# Designing a minibinder for a DUF433 domain-containing protein

The target was a DUF433 domain-containing protein from Planctomycetota.

Target sequence: MSAIAWPMIAIDAQGIAYVEGTRIKVIEIALDRIAHHWDVDEIRRQHPQLSLVQIHAALAYYYDNQSDCDRLIQARDQTAEALRRELENSQVQRKLR

Starting binder: SNRKKEALRSLIDAYDETDDDDVKEQAANMIAAFGPRVLGGEIEVPPDGDPFDAVEIVKEALQ

The two are predicted to dock like this:
Amino acid sequence: MSAIAWPMIAIDAQGIAYVEGTRIKVIEIALDRIAHHWDVDEIRRQHPQLSLVQIHAALAYYYDNQSDCDRLIQARDQTAEALRRELENSQVQRKLR
Amino acid sequence: SNRKKEALRSLIDAYDETDDDDVKEQAANMIAAFGPRVLGGEIEVPPDGDPFDAVEIVKEALQ
Repeated sequence: MSAIAWPMIAIDAQGIAYVEGTRIKVIEIALDRIAHHWDVDEIRRQHPQLSLVQIHAALAYYYDNQSDCDRLIQARDQTAEALRRELENSQVQRKLR
Repeated sequence: SNRKKEALRSLIDAYDETDDDDVKEQAANMIAAFGPRVLGGEIEVPPDGDPFDAVEIVKEALQ
């Protein structure tokens, strides 16, 4: 049973992983490291409530669950792109009217 | 696989560097949980054992 397999990581009913006791998602830490190329010290400066161990725990979880986390990242990007397209179309309709 | 081992080494480094007892215990618990997932059958970490002993087992296997 894996309910306590990951210290410092909480997983909600949708399978979204958070740093336990916070509202910071594991995929946010992963994006900070991978997309922003921030080192762990910079990530800690951006999230001063997190210890270095908590940040490393999030990255460890990410690498061990990378396929699922990457799928969540893609879904997040697709939602953001869909919203941008909706706002763009709405602005064009207003101008034409 | 290399990324998982690098993450495990980084956890061990954080464990060694901290002088906060609570943080050190949290790191040990995480290493005990993550080490077997990275190293698989190379190590055996007792599930109800001392997490500080688990760190030593994991360190030995990573050498």

Every structure and binding change here came from computational prediction, not from observation.

## The face around the target's His56 and Trp6

We began with p.Ser10Ile and p.Asn29Lys. Versus the parent, our starting binder, this variant was predicted to bind far more weakly. The binder's Ser10, in helix 1, had rested on the target's His56, and Asn29, in helix 2, on its Pro7. No reliable pose emerged, so we could blame neither mutation alone.

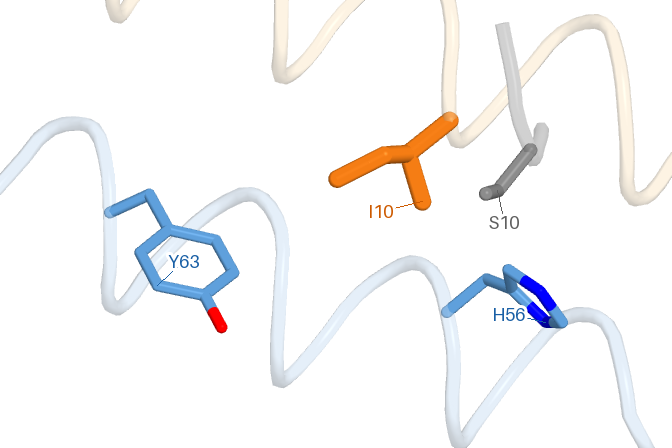
Binder p.Ser10Ile near target His56 and Tyr63, with the old side chain gray, the new one orange and target residues blue. In every panel, a dashed line is a polar contact in that particular model; the discussion ignores those that don't recur across predictions.

The p.Ala7Pro, p.Leu11Lys and p.Ala33Glu changes seemed to hurt predicted binding badly. The original residues had met the target's Tyr63, His56 and Pro7, respectively, and the variant found no convincing placement. Proline may have disrupted helix 1, and the new charges may have suited those contacts poorly.

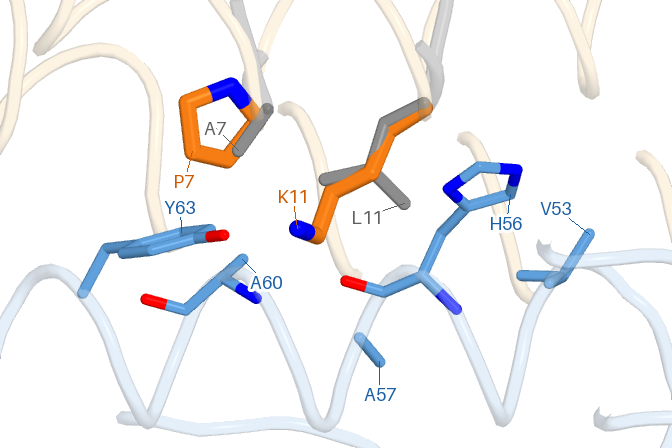
Binder p.Leu11Lys and p.Ala7Pro, laid onto the parent's pose near target His56, Ala60 and Tyr63.

With p.Phe34Leu and p.Gly40Pro in place, the binder was predicted to underperform the parent. Phe34, in helix 2, had lain against the target's Trp6 and Ala60, while Gly40 sat in a loop without lasting target contact. The new pose was too uncertain to explain the loss.

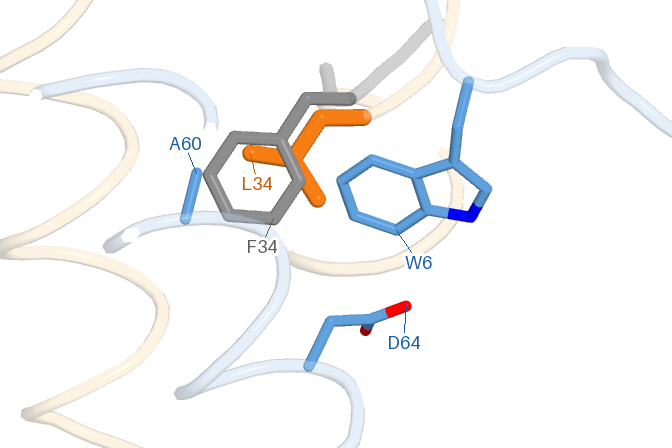
Binder p.Phe34Leu near target Trp6, Ala60 and Asp64.

Versus the parent, the p.Arg3His and p.Ala14Ser variant was predicted to bind about equally well, and we kept the parent. In helix 1, histidine leaned on the target's Tyr63 as arginine had, and serine, like alanine, only grazed its Val53 and His56.

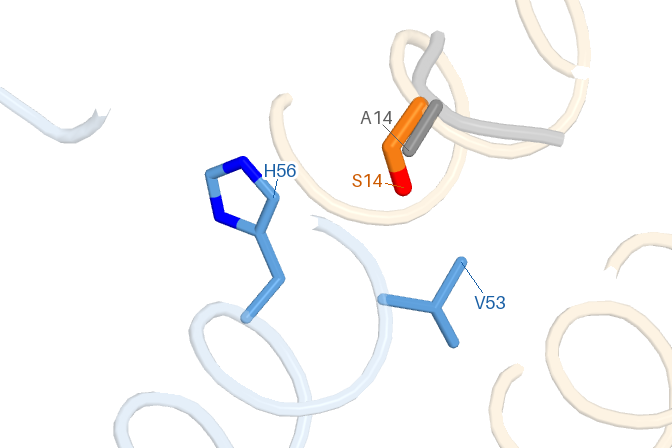
Binder p.Ala14Ser near target Val53 and His56.

The p.Lys4Met and p.Leu11Gln changes seemed to hurt modelled binding severely. Lys4 had touched the target's Tyr63 and formed a salt bridge with its Asp64, and Leu11 had met its His56. Removing a positive charge and a hydrophobic side chain could both have mattered, but there was no dependable pose to inspect.

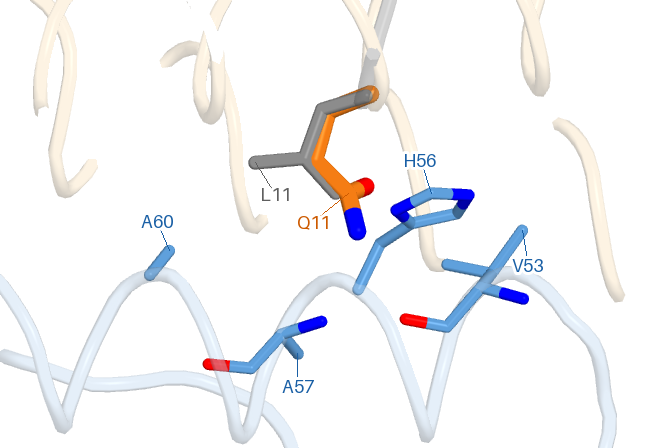
Binder p.Leu11Gln, laid onto the parent's pose near target Val53, His56, Ala57 and Ala60.

With p.Arg3Ser, p.Asp13Glu and p.Ala14Leu in place, the binder was predicted to far outbind the parent, and it became our new parent. Look at position 14. Where alanine had hardly reached the target, leucine nestled against its Leu52, Val53 and His56. Covering that largely hydrophobic patch was the likeliest explanation, though the mutations came together. Ser3 still met the target's Tyr63, and Glu13 made no persistent contact. Elsewhere, the binder's Gln26 gained the target's Val53, while Ser10 eased off its His56.

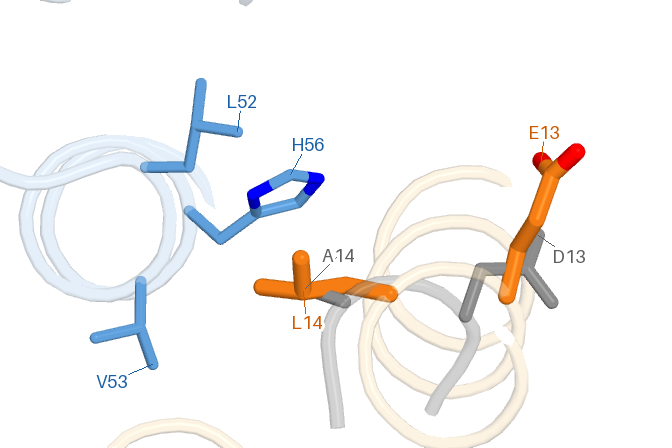
Binder p.Ala14Leu and p.Asp13Glu near target Leu52, Val53 and His56.

## Helix 2 and its neighbors

Versus this parent, the p.Lys4Ile, p.Gln26Thr and p.Met30Tyr variant was predicted to be much the weaker binder. Lys4 had supplied its salt bridge, Gln26 had touched the target's Met8 and Val53, and Met30 had lain among its Trp6, Pro7, Met8 and Ala57. A rigid tyrosine might have fitted poorly where flexible methionine had been, but no trustworthy pose showed this.

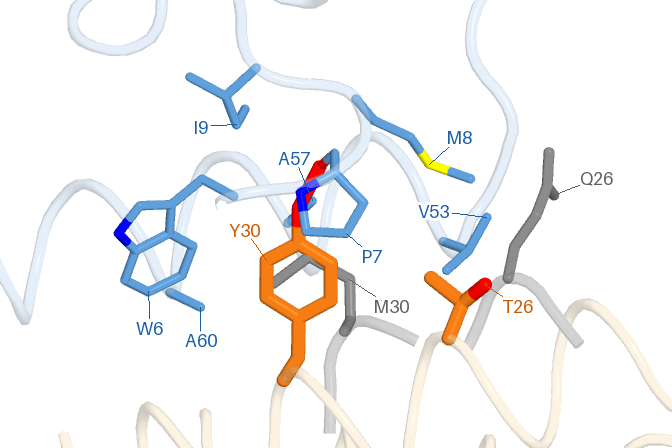
Binder p.Met30Tyr and p.Gln26Thr near target Trp6, Pro7, Met8, Val53 and Ala57.

The p.Ala7Phe and p.Arg37Gly changes seemed to hurt predicted binding. Phenylalanine extended position 7's reach from the target's Tyr63 to its His56, Leu59 and Ala60, but glycine surrendered Arg37's contact with its Trp6 and salt bridge to its Asp64. The binder shifted, gaining polar contacts while losing Lys4's salt bridge and Leu14's hold on the target's Leu52. The gains apparently did not cover the losses.

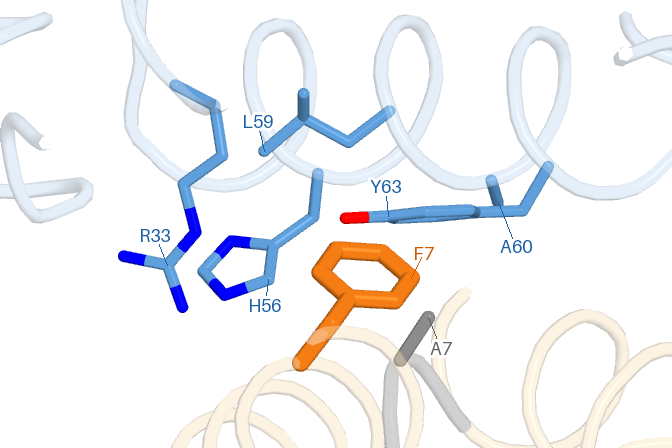
Binder p.Ala7Phe near target His56, Leu59, Ala60 and Tyr63.

With p.Glu6Gln and p.Val23Ser in place, the binder was predicted to outbind the parent, so both were carried forward. Position 6 had no regular target contact before or after, and position 23 still only brushed the target's Val53. The contacts left this gain unexplained.

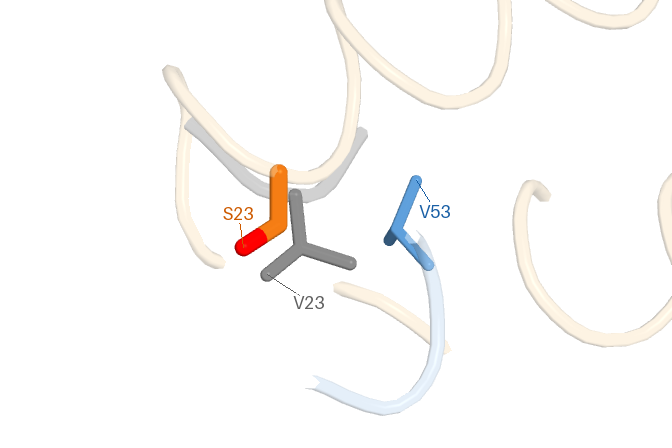
Binder p.Val23Ser near target Val53.

Versus that new parent, the p.Asn29Arg and p.Met30Ala variant was predicted to bind far less well. Arginine kept asparagine's contact with the target's Pro7. Alanine, however, lost its Trp6 and Ala57 and scarcely reached Pro7 and Met8, probably leaving bare the hydrophobic surface that methionine had covered.

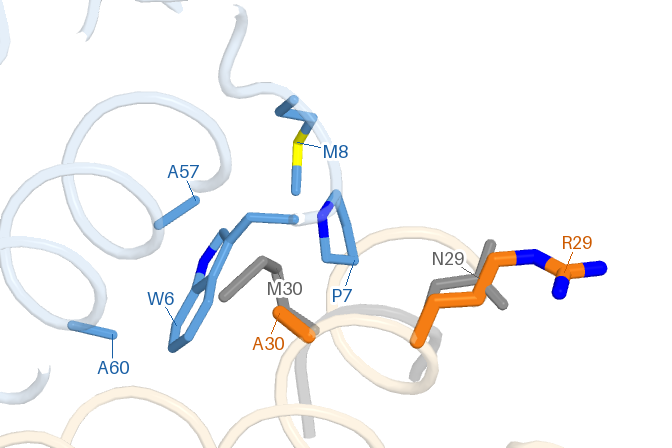
Binder p.Met30Ala and p.Asn29Arg near target Trp6, Pro7, Met8 and Ala57.

The p.Phe34Leu and p.Asp50Asn changes seemed to hurt modelled binding greatly. Leu34 met the target's Asp64 instead of its Trp6 and Ala60, a poor partner for a hydrocarbon side chain, while loop position 50 stayed clear of the interface. The pose moved, pulling Leu11 off the target's His56 and Leu14 off its Leu52, which may have contributed.

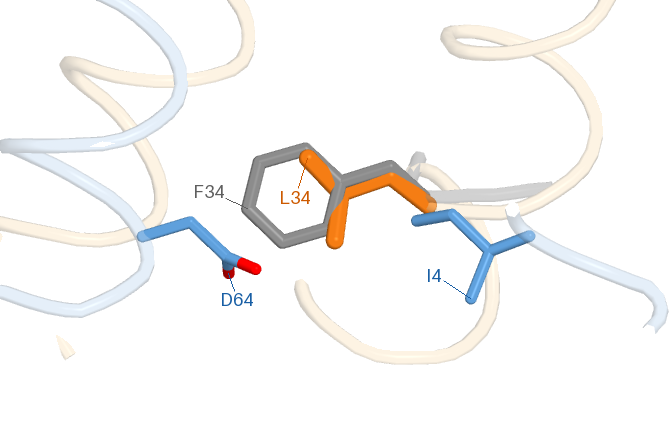
Binder p.Phe34Leu near target Ile4 and Asp64, with the old binder laid onto the new pose.

## Helix 1 along the target's Leu52 to Gln66

With p.Ser10Ile and p.Phe34Leu in place, the binder was predicted to outbind the parent, and it took over that role. Serine had only skimmed the target's His56; isoleucine sat against its His56, Leu59, Ala60 and Tyr63. Leu34 kept the target's Trp6 but not Ala60. The binder repositioned, giving up some contacts while Ser3 and Lys4 gained hydrogen bonds to the backbone of the target's Tyr63 and Asp64, respectively.

Remember that both mutations had appeared in losing variants. Isoleucine's broad hydrophobic contact plausibly helped here, but its value apparently depended on the surrounding sequence and pose.

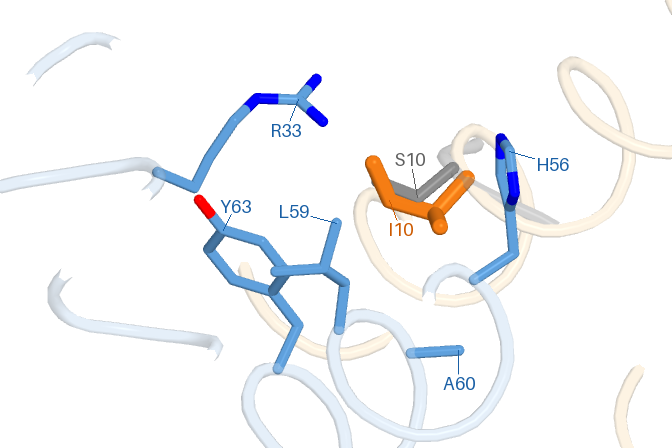
Binder p.Ser10Ile near target His56, Leu59, Ala60 and Tyr63, with the old binder laid onto the new pose.

Versus this parent, the p.Ser3Phe and p.Ala7Met variant was predicted to be far weaker. Phe3 still touched the target's Tyr63 and Gln66 but lost serine's hydrogen bond. Met7 added the target's Trp6 to alanine's contacts with Ala60, Tyr63 and Asp64. The missing bond, or crowding at position 7, may have outweighed that extra contact.

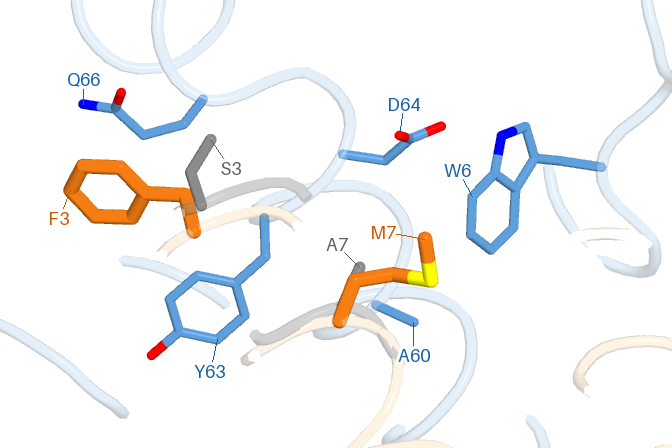
Binder p.Ala7Met and p.Ser3Phe near target Trp6, Ala60, Tyr63, Asp64 and Gln66.

The p.Lys4Arg and p.Ala7Glu changes seemed to hurt predicted binding sharply. Arginine preserved the salt bridge to the target's Asp64 but not the hydrogen bond to its backbone. Glu7 hydrogen-bonded to the target's His56, yet placed a charge against its nonpolar Leu59 and Ala60, probably at a cost. The pose shifted, and Ser3 lost its hydrogen bond too.

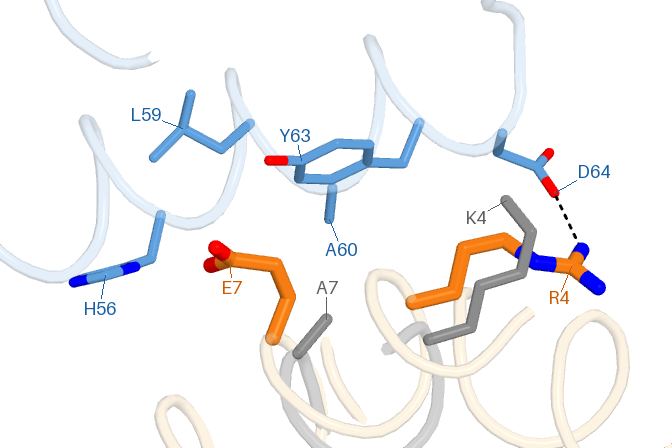
Binder p.Ala7Glu and p.Lys4Arg near target His56, Leu59, Ala60, Tyr63 and Asp64, with the old binder laid onto the new pose.

With p.Leu14Phe and p.Glu17Phe in place, the binder was predicted to underperform the parent. Phe14 met the same target residues as leucine, Leu52, Val53 and His56, while Phe17 lost glutamate's faint touch on His56. Perhaps one ring fitted less well and the other was left exposed; the contacts did not settle it.

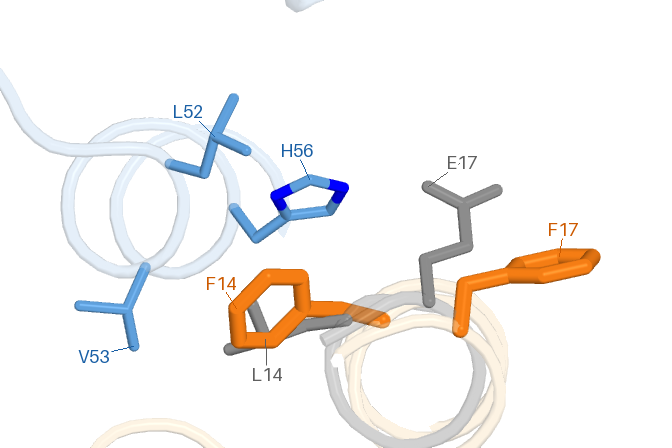
Binder p.Leu14Phe and p.Glu17Phe near target Leu52, Val53 and His56.

## The binder's helices 2 and 3

Versus the parent, the p.Gly35Ala, p.Ala54Ile and p.Glu56Arg variant was predicted to be an equally good binder, and the parent stayed. None of these positions, the first in helix 2 and the others in helix 3, engaged the target consistently before or after.

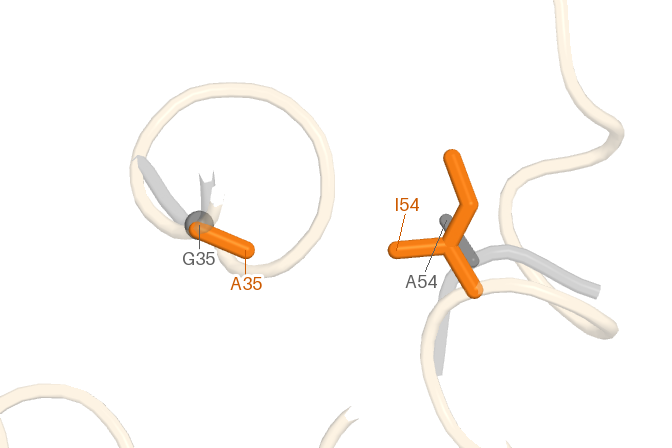
Binder p.Gly35Ala and p.Ala54Ile, with no target residue close enough to draw.

## What this target wants from a binder

The best design carried p.Arg3Ser, p.Glu6Gln, p.Ser10Ile, p.Asp13Glu, p.Ala14Leu, p.Val23Ser and p.Phe34Leu. Its interface was modelled with confidence, and it was predicted to bind far better than the starting binder.

Its sequence: SNSKKQALRILIELYDETDDDDSKEQAANMIAALGPRVLGGEIEVPPDGDPFDAVEIVKEALQ

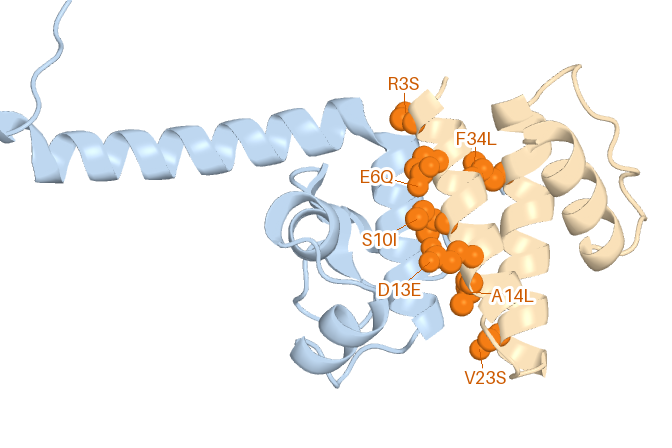
The final complex, with the target pale blue, the binder pale orange and side chains differing from the start as orange spheres.

So what should you take away? The predictions favored an aliphatic stripe on the binder's helix 1: Leu14 against the target's Leu52, Val53 and His56, Leu11 against its Ala60, and, in this sequence context, Ile10 against its His56, Leu59, Ala60 and Tyr63. Beside them they favored a small Ala7, as every variant replacing it fared worse.

Around that stripe they favored polar partners. The binder's Lys4 and Arg37 formed salt bridges with the target's Asp64, and Glu13 formed one with its Arg33. Ser3 and Lys4 hydrogen-bonded to the target's backbone, and Gln6 lay against its Tyr63. From helix 2, Gln26 met the target's Val53 and Leu34 its Trp6. Met30 also looked worth keeping, since both variants replacing it did badly, although it held no steady contact in the final pose.

The predictions argued against bulk, charge or proline at binder position 7, polar residues at 11, paired phenylalanines at 14 and 17, and removing the positive charges at 4 and 37. Because mutations always came in groups, each of these preferences remained an inference.